An aspartate on one strand of the target offers a negative charge in an otherwise largely uncharged patch, and the starting nanobody meets it with arginines. The target is an endonuclease/exonuclease/phosphatase domain-containing protein from Panicum virgatum. Every structure and binding change described here is a computational prediction, not an experimental observation.

The target sequence is: MNRSRNILCWNVRGINSQEKWDSIRNKIDESSCAVVCLQETKREHFDMQYIRKFAPRCLDKYDFVPSSGSSGGLLMLWSSSTFDGLVLEKHQFAITATFTSMHNLEVWKLSTIYGPCIEPSRGQFIDWLKNIQIQPIDNWLILGDFNFYRSS

The starting nanobody is: QVQLQESGGGLVQAGGSLKLSCTASGLISSLVRMGWFRQIARKKREFVASIRASDGTTNYLDSVKGRFIISRDDAKNTLYLQMNSLKPEDTAVYYCAAVYIIILGGIPELEKYWGQGTQVTVSS

Predicted starting complex, target first:
């Protein structure tokens, strides 16, 4: 059976309890997604043993950005049976990876983000976003929580 | 830059066999995956088979499974497709494709390459 090429993107607001692991597992199972992006993990370290608490074995590849204490954190998971993936860069606010599908060899990029609310990280994030808009890359998907706040 | 060159196509009677080859040359870097695609006239190019470089995992189009065998000789940078029990509907231009990790300005990227194609014609 062919797996979904969909992406689950979710701000989980912590990933440090059994209740949260159960919730995440149920959502991942329902979606059958080959790529899962979690924001606001509030966790500084991941290994595959920990990831197995909430993710199926078919999501066998990962990379992450540690939280800063209880703030932020990003986790990206994917299935090597569906995609060949390469993480290109990591920032406190983003993971960017490139993927190719085993069936059509289409190459695309994914950035998952959790936008910072305070300087200087906010300025760095905005500069990063501006740089993306000047790059002529057609298949770049950007997902996540931008956390923009504006007074009007 | 990587160049892919296919060979081994030709005319064969139904039930016959052909073995296609695809040799990679140029600035060879870390291979991720190679595969075969085919294009029947006036149709979209369709996946036939692929092989992952890291562990040799293969995948096949359902209609060729059991008849076609993909393999690779890493030392020769050569991909093969053994095509057995050929049918007229296998008539197509067969393309080799590969994905490599390349370094562009110090940044790793996945880049896809195609060969020029080789004609396979299966007569009734």
């Amino acid at each position: 059976m062919n797996r979904s090429r969909n992406i689950l993107c979710w701000n989980v607001r912590g990933i440090n309890s059994q209740e949260k692991w159960d919730s995440i597992r149920n959502k991942i199972d329902e979606s059958s997604c080959a790529v899962v992006c979690l924001q606001e993990t509030k966790r500084e370290h991941f290994d595959m043993q920990y990831i197995r608490k909430f993710a199926p074995r078919c999501l066998d590849k990962y990379d992450f950005v540690p939280s800063s204490g209880s703030s932020g954190g990003l986790l990206m998971l994917w299935s090597s049976s569906t995609f060949d993936g390469l993480v290109l860069e990591k920032h406190q606010f983003a993971i960017t990876a490139t993927f190719t599908s085993m069936h059509n060899l289409e190459v695309w990029k994914l950035s998952t983000i959790y936008g910072p609310c305070i300087e200087p990280s906010r300025g760095q994030f905005i500069d990063w976003l501006k740089n993306i808009q000047i790059q002529p890359i057609d298949n770049w998907l950007i997902l996540g929580d931008f956390n923009f706040y504006r007074s009007s | 830059q990587v160049q892919l060159q296919e060979s081994g196509g030709g005319l064969v009677q139904a039930g016959g066999s052909l073995k296609l080859s695809c040799t990679a040359s140029g600035l060879i870097s870390s291979l991720v995956r190679m595969g075969w695609f085919r294009q029947i006239a006036r149709k979209k190019r369709e996946f036939v088979a692929s092989i992952r470089a890291s562990d040799g995992t293969t995948n096949y189009l359902d209609s060729v499974k059991g008849r076609f065998i993909i393999s690779r000789d890493d030392a020769k940078n050569t991909l093969y497709l053994q095509m057995n029990s050929l049918k007229p509907e296998d008539t197509a231009v067969y393309y080799c494709a590969a994905v490599y990790i390349i370094i562009l300005g110090g940044i790793p990227e996945l880049e896809k390459y195609w060969g020029q194609g080789t004609q396979v014609t299966v007569s009734s």

Numbering runs sequentially along each chain, not by an antibody scheme. The aspartate is the target's Asp84, which forms salt bridges with the binder's Arg33 and Arg52. Nearby, the target's Met102 to Leu105 rest against the binder's framework and loops, while CDR3 lies across the target's strands. Each design is compared with the parent sequence, meaning the best one so far.

## Position 101

Does leucine in place of the binder's Ile101 favour or disfavour binding? It is predicted to disfavour it. Ile101, in CDR3, rests against the target's Leu86, and with leucine the complex cannot be placed reliably. The two side chains are equally large and greasy, so the difference may lie in isoleucine's branch near the backbone, which could help shape the loop. We keep the parent sequence.

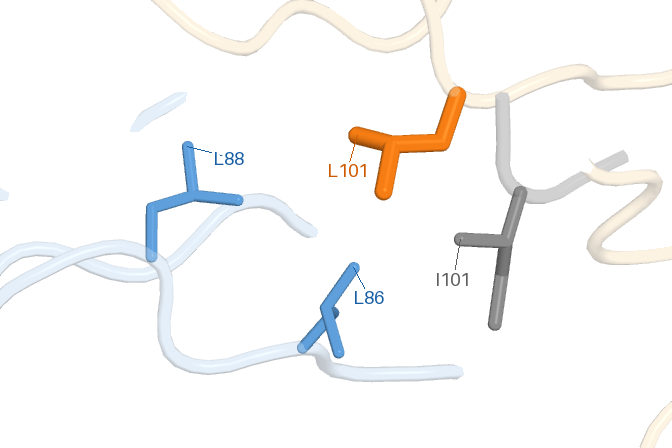
Leucine in place of Ile101 near the target's Leu86 and Leu88, with the old side chain gray, the new one orange and target residues blue. Dashes in these pictures mark polar contacts in a single prediction; the text counts only contacts that most of the models share.

## Positions 29 and 101

Would aspartate in place of the binder's Ser29, with histidine in place of Ile101, be expected to raise or lower binding? Lower it sharply, the model predicts. Ser29, in CDR1, has no lasting contact to lose, whereas Ile101 meets the target's Leu86. No dependable binding mode emerges. Histidine also lacks the early branch, but the added charge may share the blame. Neither edit stays.

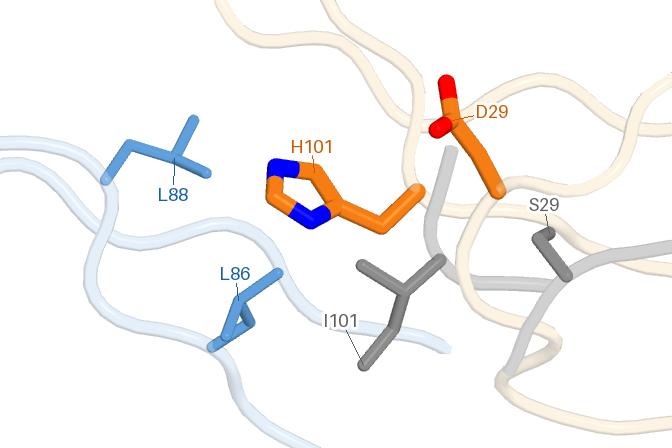
Histidine in place of Ile101 and aspartate in place of Ser29, with the target's Leu86 and Leu88.

## Position 111

What does arginine in place of the binder's Glu111 do to binding? It enhances predicted binding. Neither side chain keeps hold of the target from this CDR3 position, so the contacts do not explain the gain. Reversing the charge might suit a target face bearing several acidic residues. Arg111 joins the parent sequence.

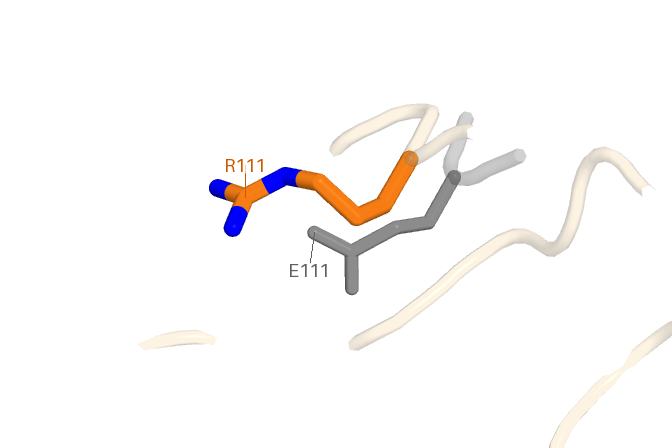
Arginine in place of Glu111, with no target residue close enough to draw.

## Positions 35, 98 and 109

What happens if the binder takes alanine in place of Gly35, threonine in place of Ala98 and leucine in place of Glu109? Predicted binding gets much weaker. Gly35 and Ala98 only graze the target's Leu105, while Glu109 forms a salt bridge with the target's Lys109. The new arrangement is uncertain. Leucine cannot pair with that charge, and the other edits may crowd Leu105, but we cannot separate these effects. All are dropped.

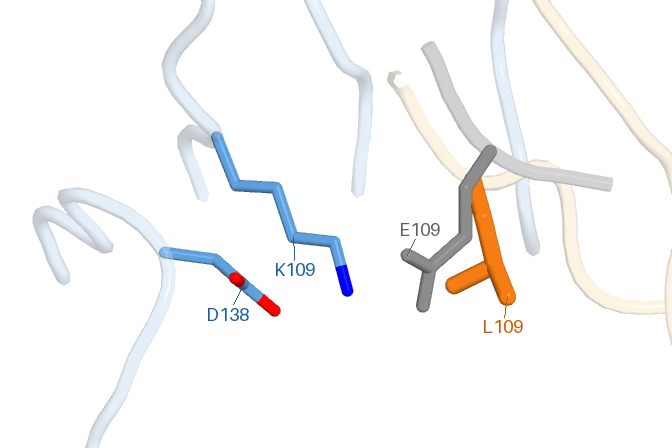
Leucine in place of Glu109, laid onto the earlier design's pose, with the target's Lys109 and Asp138.

## Positions 52 and 99

Which way does predicted affinity shift with threonine in place of the binder's Arg52 and isoleucine in place of Val99? Steeply downward. Arg52, in CDR2, pairs with the target's Asp84 and hydrogen-bonds to the backbone of Ser80. Val99, in CDR3, nestles among the target's Thr100, Leu105 and Val107. This design finds no trustworthy fit. Threonine lacks arginine's reach and charge, and isoleucine may overfill a snug space. The parent sequence stands.

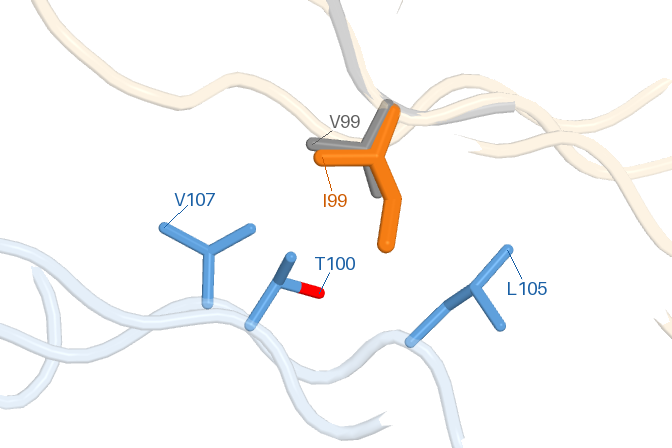
Isoleucine in place of Val99, laid onto the earlier design's pose, with the target's Thr100, Leu105 and Val107.

## Positions 107 and 112

Do arginines in place of the binder's Ile107 and Lys112 favour or disfavour binding? They favour it in the model. Ile107 has no stable partner, but Arg107 reaches the target's Glu89 and forms a salt bridge. Arg112 keeps lysine's hydrogen bond to the backbone of the target's Asn104 and its contact with Leu105, and also leans on Glu106. Both CDR3 edits bring arginine's broad positive group toward an acidic residue, so either could contribute. Both are carried forward.

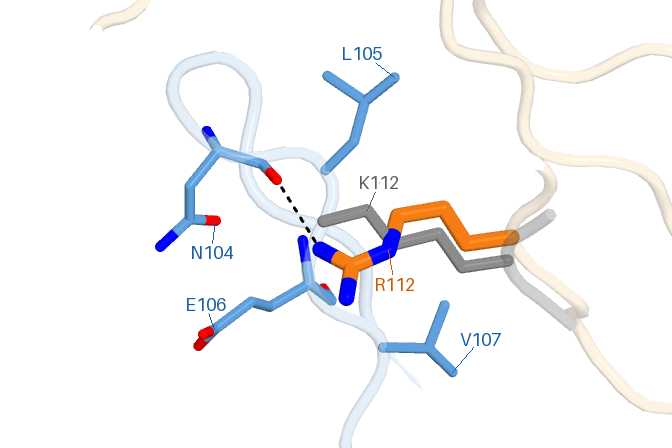
Arginine in place of Lys112, with the target's Asn104, Leu105, Glu106 and Val107.

## Position 110

Would tryptophan in place of the binder's Leu110 be expected to raise or lower binding? Neither; predicted binding stays about the same. Leucine covers the target's Thr98, Phe99, Thr100 and Val107, and the larger ring extends that cover to Asp84, Gly85 and Leu86. Meanwhile, the binder's Val99 loses the target's Thr100, and its Ile101 loses Leu86. The ring seems to gain ground at its neighbours' expense. Leu110 stays.

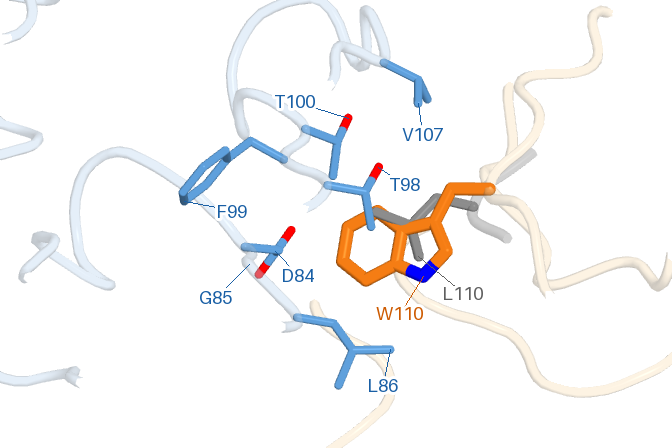
Tryptophan in place of Leu110, with the target's Asp84 to Leu86, Thr98 to Thr100 and Val107.

## Position 98

What does threonine in place of the binder's Ala98 do on its own? It impairs predicted binding. Both residues merely brush the target's Leu105, so the contacts offer no explanation. A larger, polar side chain may sit poorly at the base of CDR3. We keep alanine.

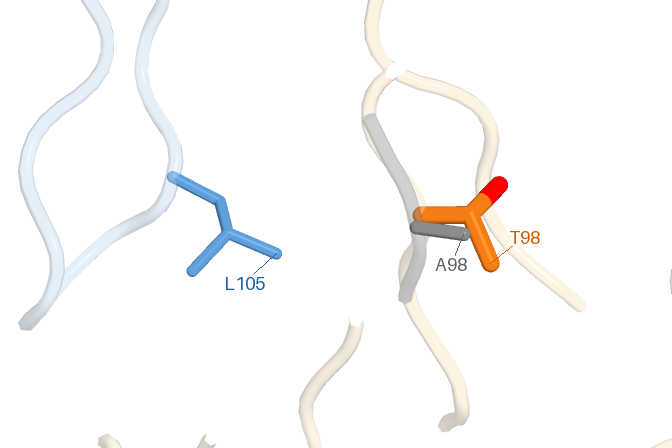
Threonine in place of Ala98, with the target's Leu105.

## Positions 50, 52 and 107

What happens with arginine in place of the binder's Ser50, glutamine in place of Arg52 and glycine in place of Arg107? Modelled binding gets far weaker. In the parent sequence, Ser50 hydrogen-bonds to the backbone of the target's Met102, while Arg52 and Arg107 pair with its Asp84 and Glu89. Neither glutamine nor glycine can form a salt bridge, and the new arginine evidently does not rescue the complex, whose geometry is now unclear. None is retained.

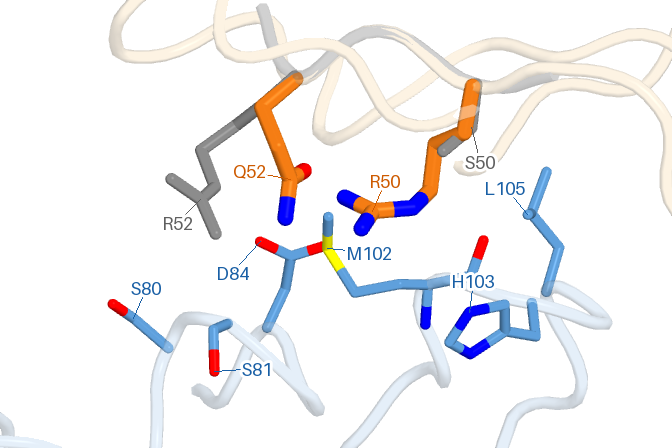
Arginine in place of Ser50 and glutamine in place of Arg52, laid onto the earlier design's pose, near the target's Ser80, Asp84 and Met102.

## Positions 33, 52 and 98

Where does predicted affinity go with phenylalanine in place of the binder's Arg33, histidine in place of Arg52 and tyrosine in place of Ala98? It drops a long way. Both arginines pair with the target's Asp84, and Arg33, in CDR1, also lies along Met102 and Leu105. No convincing complex is predicted. Phenylalanine and a mostly neutral histidine probably leave the aspartate unpaired, while tyrosine adds bulk where even threonine fares poorly. The parent sequence is unchanged.

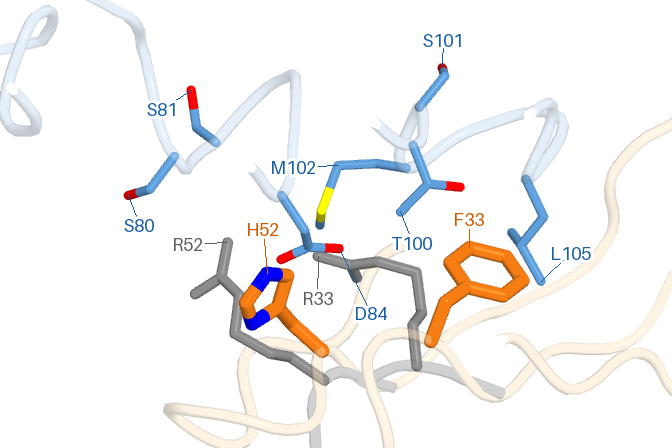
Phenylalanine in place of Arg33 and histidine in place of Arg52, laid onto the earlier design's pose, near the target's Ser80, Asp84, Met102 and Leu105.

## Positions 101, 104 and 110

Do threonine in place of the binder's Ile101, isoleucine in place of Leu104 and tryptophan in place of Leu110 favour or disfavour binding? Together they are predicted to favour it. Trp110 again spreads across the target's strands to Leu86, which Thr101 no longer touches. Position 104 stays clear of the target with either residue.

Since tryptophan alone makes little difference, its companions appear to matter. Threonine keeps isoleucine's early branch while being smaller, so it may preserve the loop and leave room for the ring, though we cannot exclude a role for Ile104. All three enter the parent sequence.

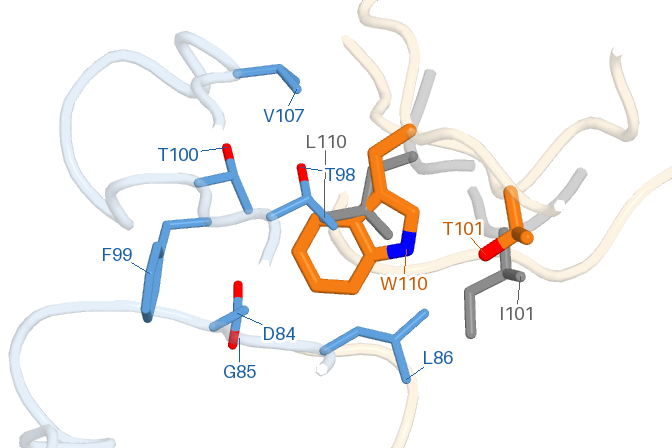
Tryptophan in place of Leu110 and threonine in place of Ile101, with the target's Asp84 to Leu86, Thr98 to Thr100 and Val107.

## Positions 59, 108 and 110

Would isoleucine in place of the binder's Asn59, with threonines in place of Pro108 and Trp110, be expected to raise or lower binding? Lower it, by the model's prediction. Ile59, in CDR2, adds the target's His103 to the existing Met102 contact, and Thr108 sits more firmly against Leu88 than proline does. But Thr110 retains only the target's Thr98 and Val107, and the binder's framework Phe37 loses His103. The lost coverage plausibly outweighs the gains, so we discard these edits.

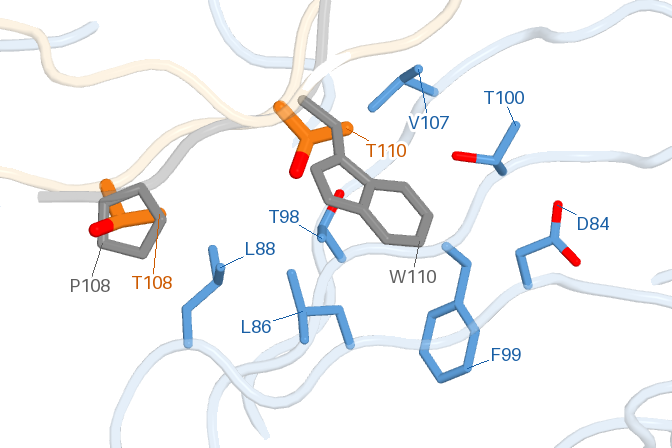
Threonines in place of Trp110 and Pro108, near the target's Leu86, Leu88, Thr98 and Val107.

## Position 97

What does leucine in place of the binder's Ala97 do to binding? It impairs it, according to the model. Alanine only skims the target's Leu105, whereas leucine presses against it. The binder's Phe37 then loses the target's His103 and Leu105. Its Arg112 trades the hydrogen bond to Asn104 for one to Leu105's backbone, a salt bridge with Glu106 and contact with Val107. Despite those additions, the extra bulk seems to unseat the target's loop from the framework. Ala97 remains.

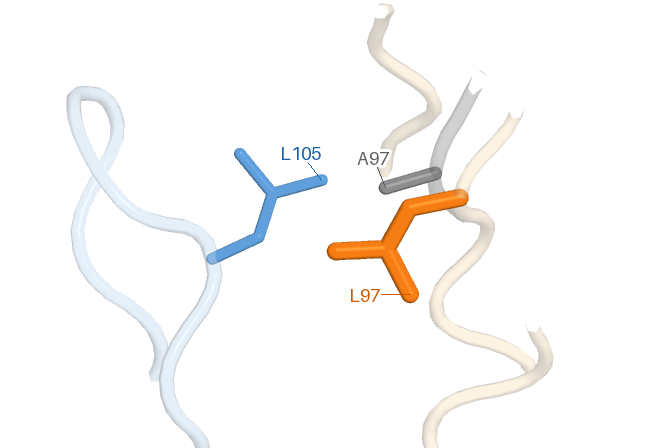
Leucine in place of Ala97, with the target's Leu105.

## Positions 52 and 108

What happens if we go with tyrosine in place of the binder's Arg52 and asparagine in place of Pro108? Computed binding weakens greatly. Arg52 holds the target's Ser80 and Asp84, while Pro108 only just reaches Leu88, and the edited binder has no well-defined placement. Tyrosine is long but brings no positive charge, and losing proline may also loosen CDR3. Neither edit is kept.

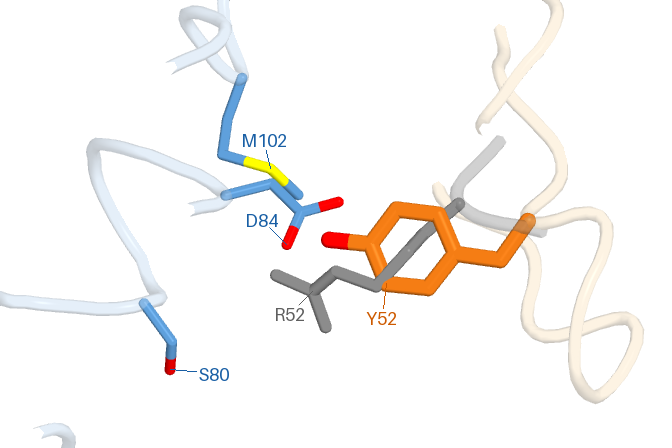
Tyrosine in place of Arg52, with the target's Ser80, Asp84 and Met102.

## Positions 35 and 52

In which direction do arginine in place of the binder's Gly35 and asparagine in place of Arg52 shift affinity? Downward; it is predicted to fall a great deal. Asparagine cannot reproduce the salt bridge to the target's Asp84, and arginine puts a long, charged side chain where glycine sits beside the target's Leu105. Either could explain why no credible complex emerges. We stay with the parent sequence.

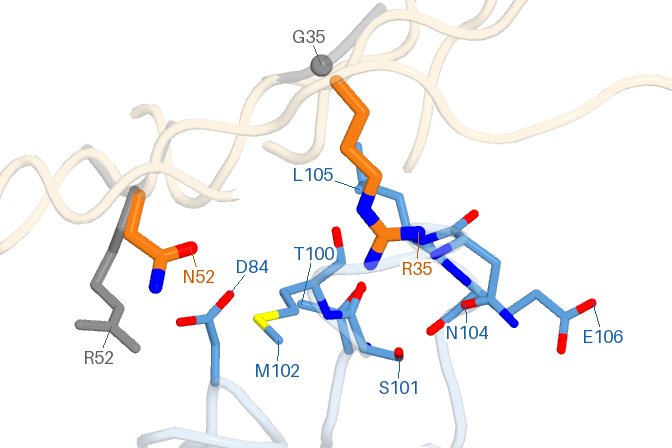
Asparagine in place of Arg52 and arginine in place of Gly35, laid onto the earlier design's pose, near the target's Asp84, Met102 and Leu105.

## Position 110 again

Does leucine in place of the binder's Trp110 favour or disfavour binding? It is expected to disfavour it. Leucine keeps the target's Thr98 to Thr100 and Val107 but gives up Asp84 to Leu86. The binder's Pro108 picks up Leu86, while its Phe37 loses His103. This single edit shows that tryptophan helps once Thr101 and Ile104 are present, although it makes little difference without them. Trp110 stays.

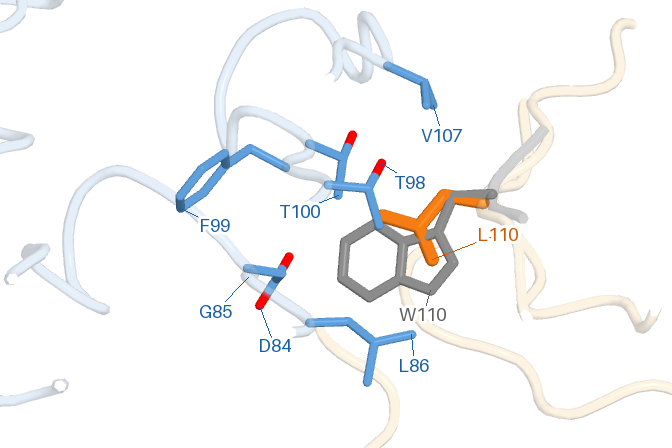
Leucine in place of Trp110, with the target's Asp84 to Leu86, Thr98 to Thr100 and Val107.

## What the target wants

The best design carries Thr101, Ile104, Arg107, Trp110, Arg111 and Arg112, all in CDR3. Its interface is modelled with confidence, and its predicted binding is far better than that of the starting nanobody.

Its sequence is: QVQLQESGGGLVQAGGSLKLSCTASGLISSLVRMGWFRQIARKKREFVASIRASDGTTNYLDSVKGRFIISRDDAKNTLYLQMNSLKPEDTAVYYCAAVYTIIIGGRPEWRRYWGQGTQVTVSS

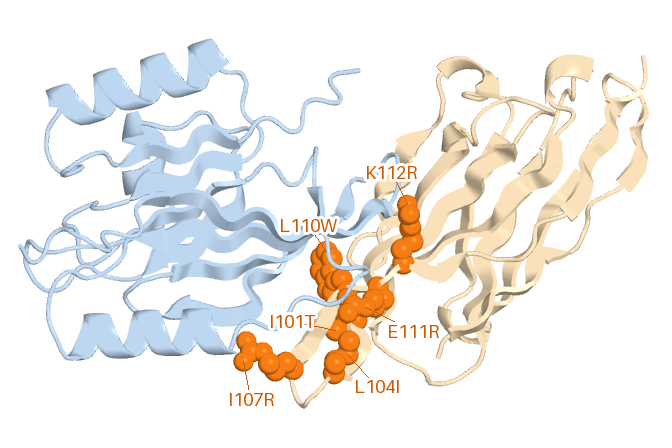
The whole final complex, with the target pale blue, the binder pale orange and side chains that differ from the start as orange spheres.

The predictions favour matching the target's charges: the binder's Arg33 and Arg52 at Asp84, its Arg107 at Glu89 and its Glu109 at Lys109. Every design lacking Arg52 fares far worse, although each also carries other edits. Arginine suits binder position 112, beside the target's Asn104 to Glu106, and position 111, which helps without direct contact.

Across the target's strands, they favour a broad aromatic ring at binder position 110, accompanied by Thr101 and Ile104. Around the target's Met102 to Leu105, the favoured design keeps the binder's Phe37, Phe47 and Val99 for nonpolar contact and Ser50 for a backbone hydrogen bond. The predictions argue against removing salt bridges, shrinking Trp110 in this setting, or enlarging the binder's Ala97, Ala98 and perhaps Gly35, where small residues appear to leave the target's Leu105 the room it needs.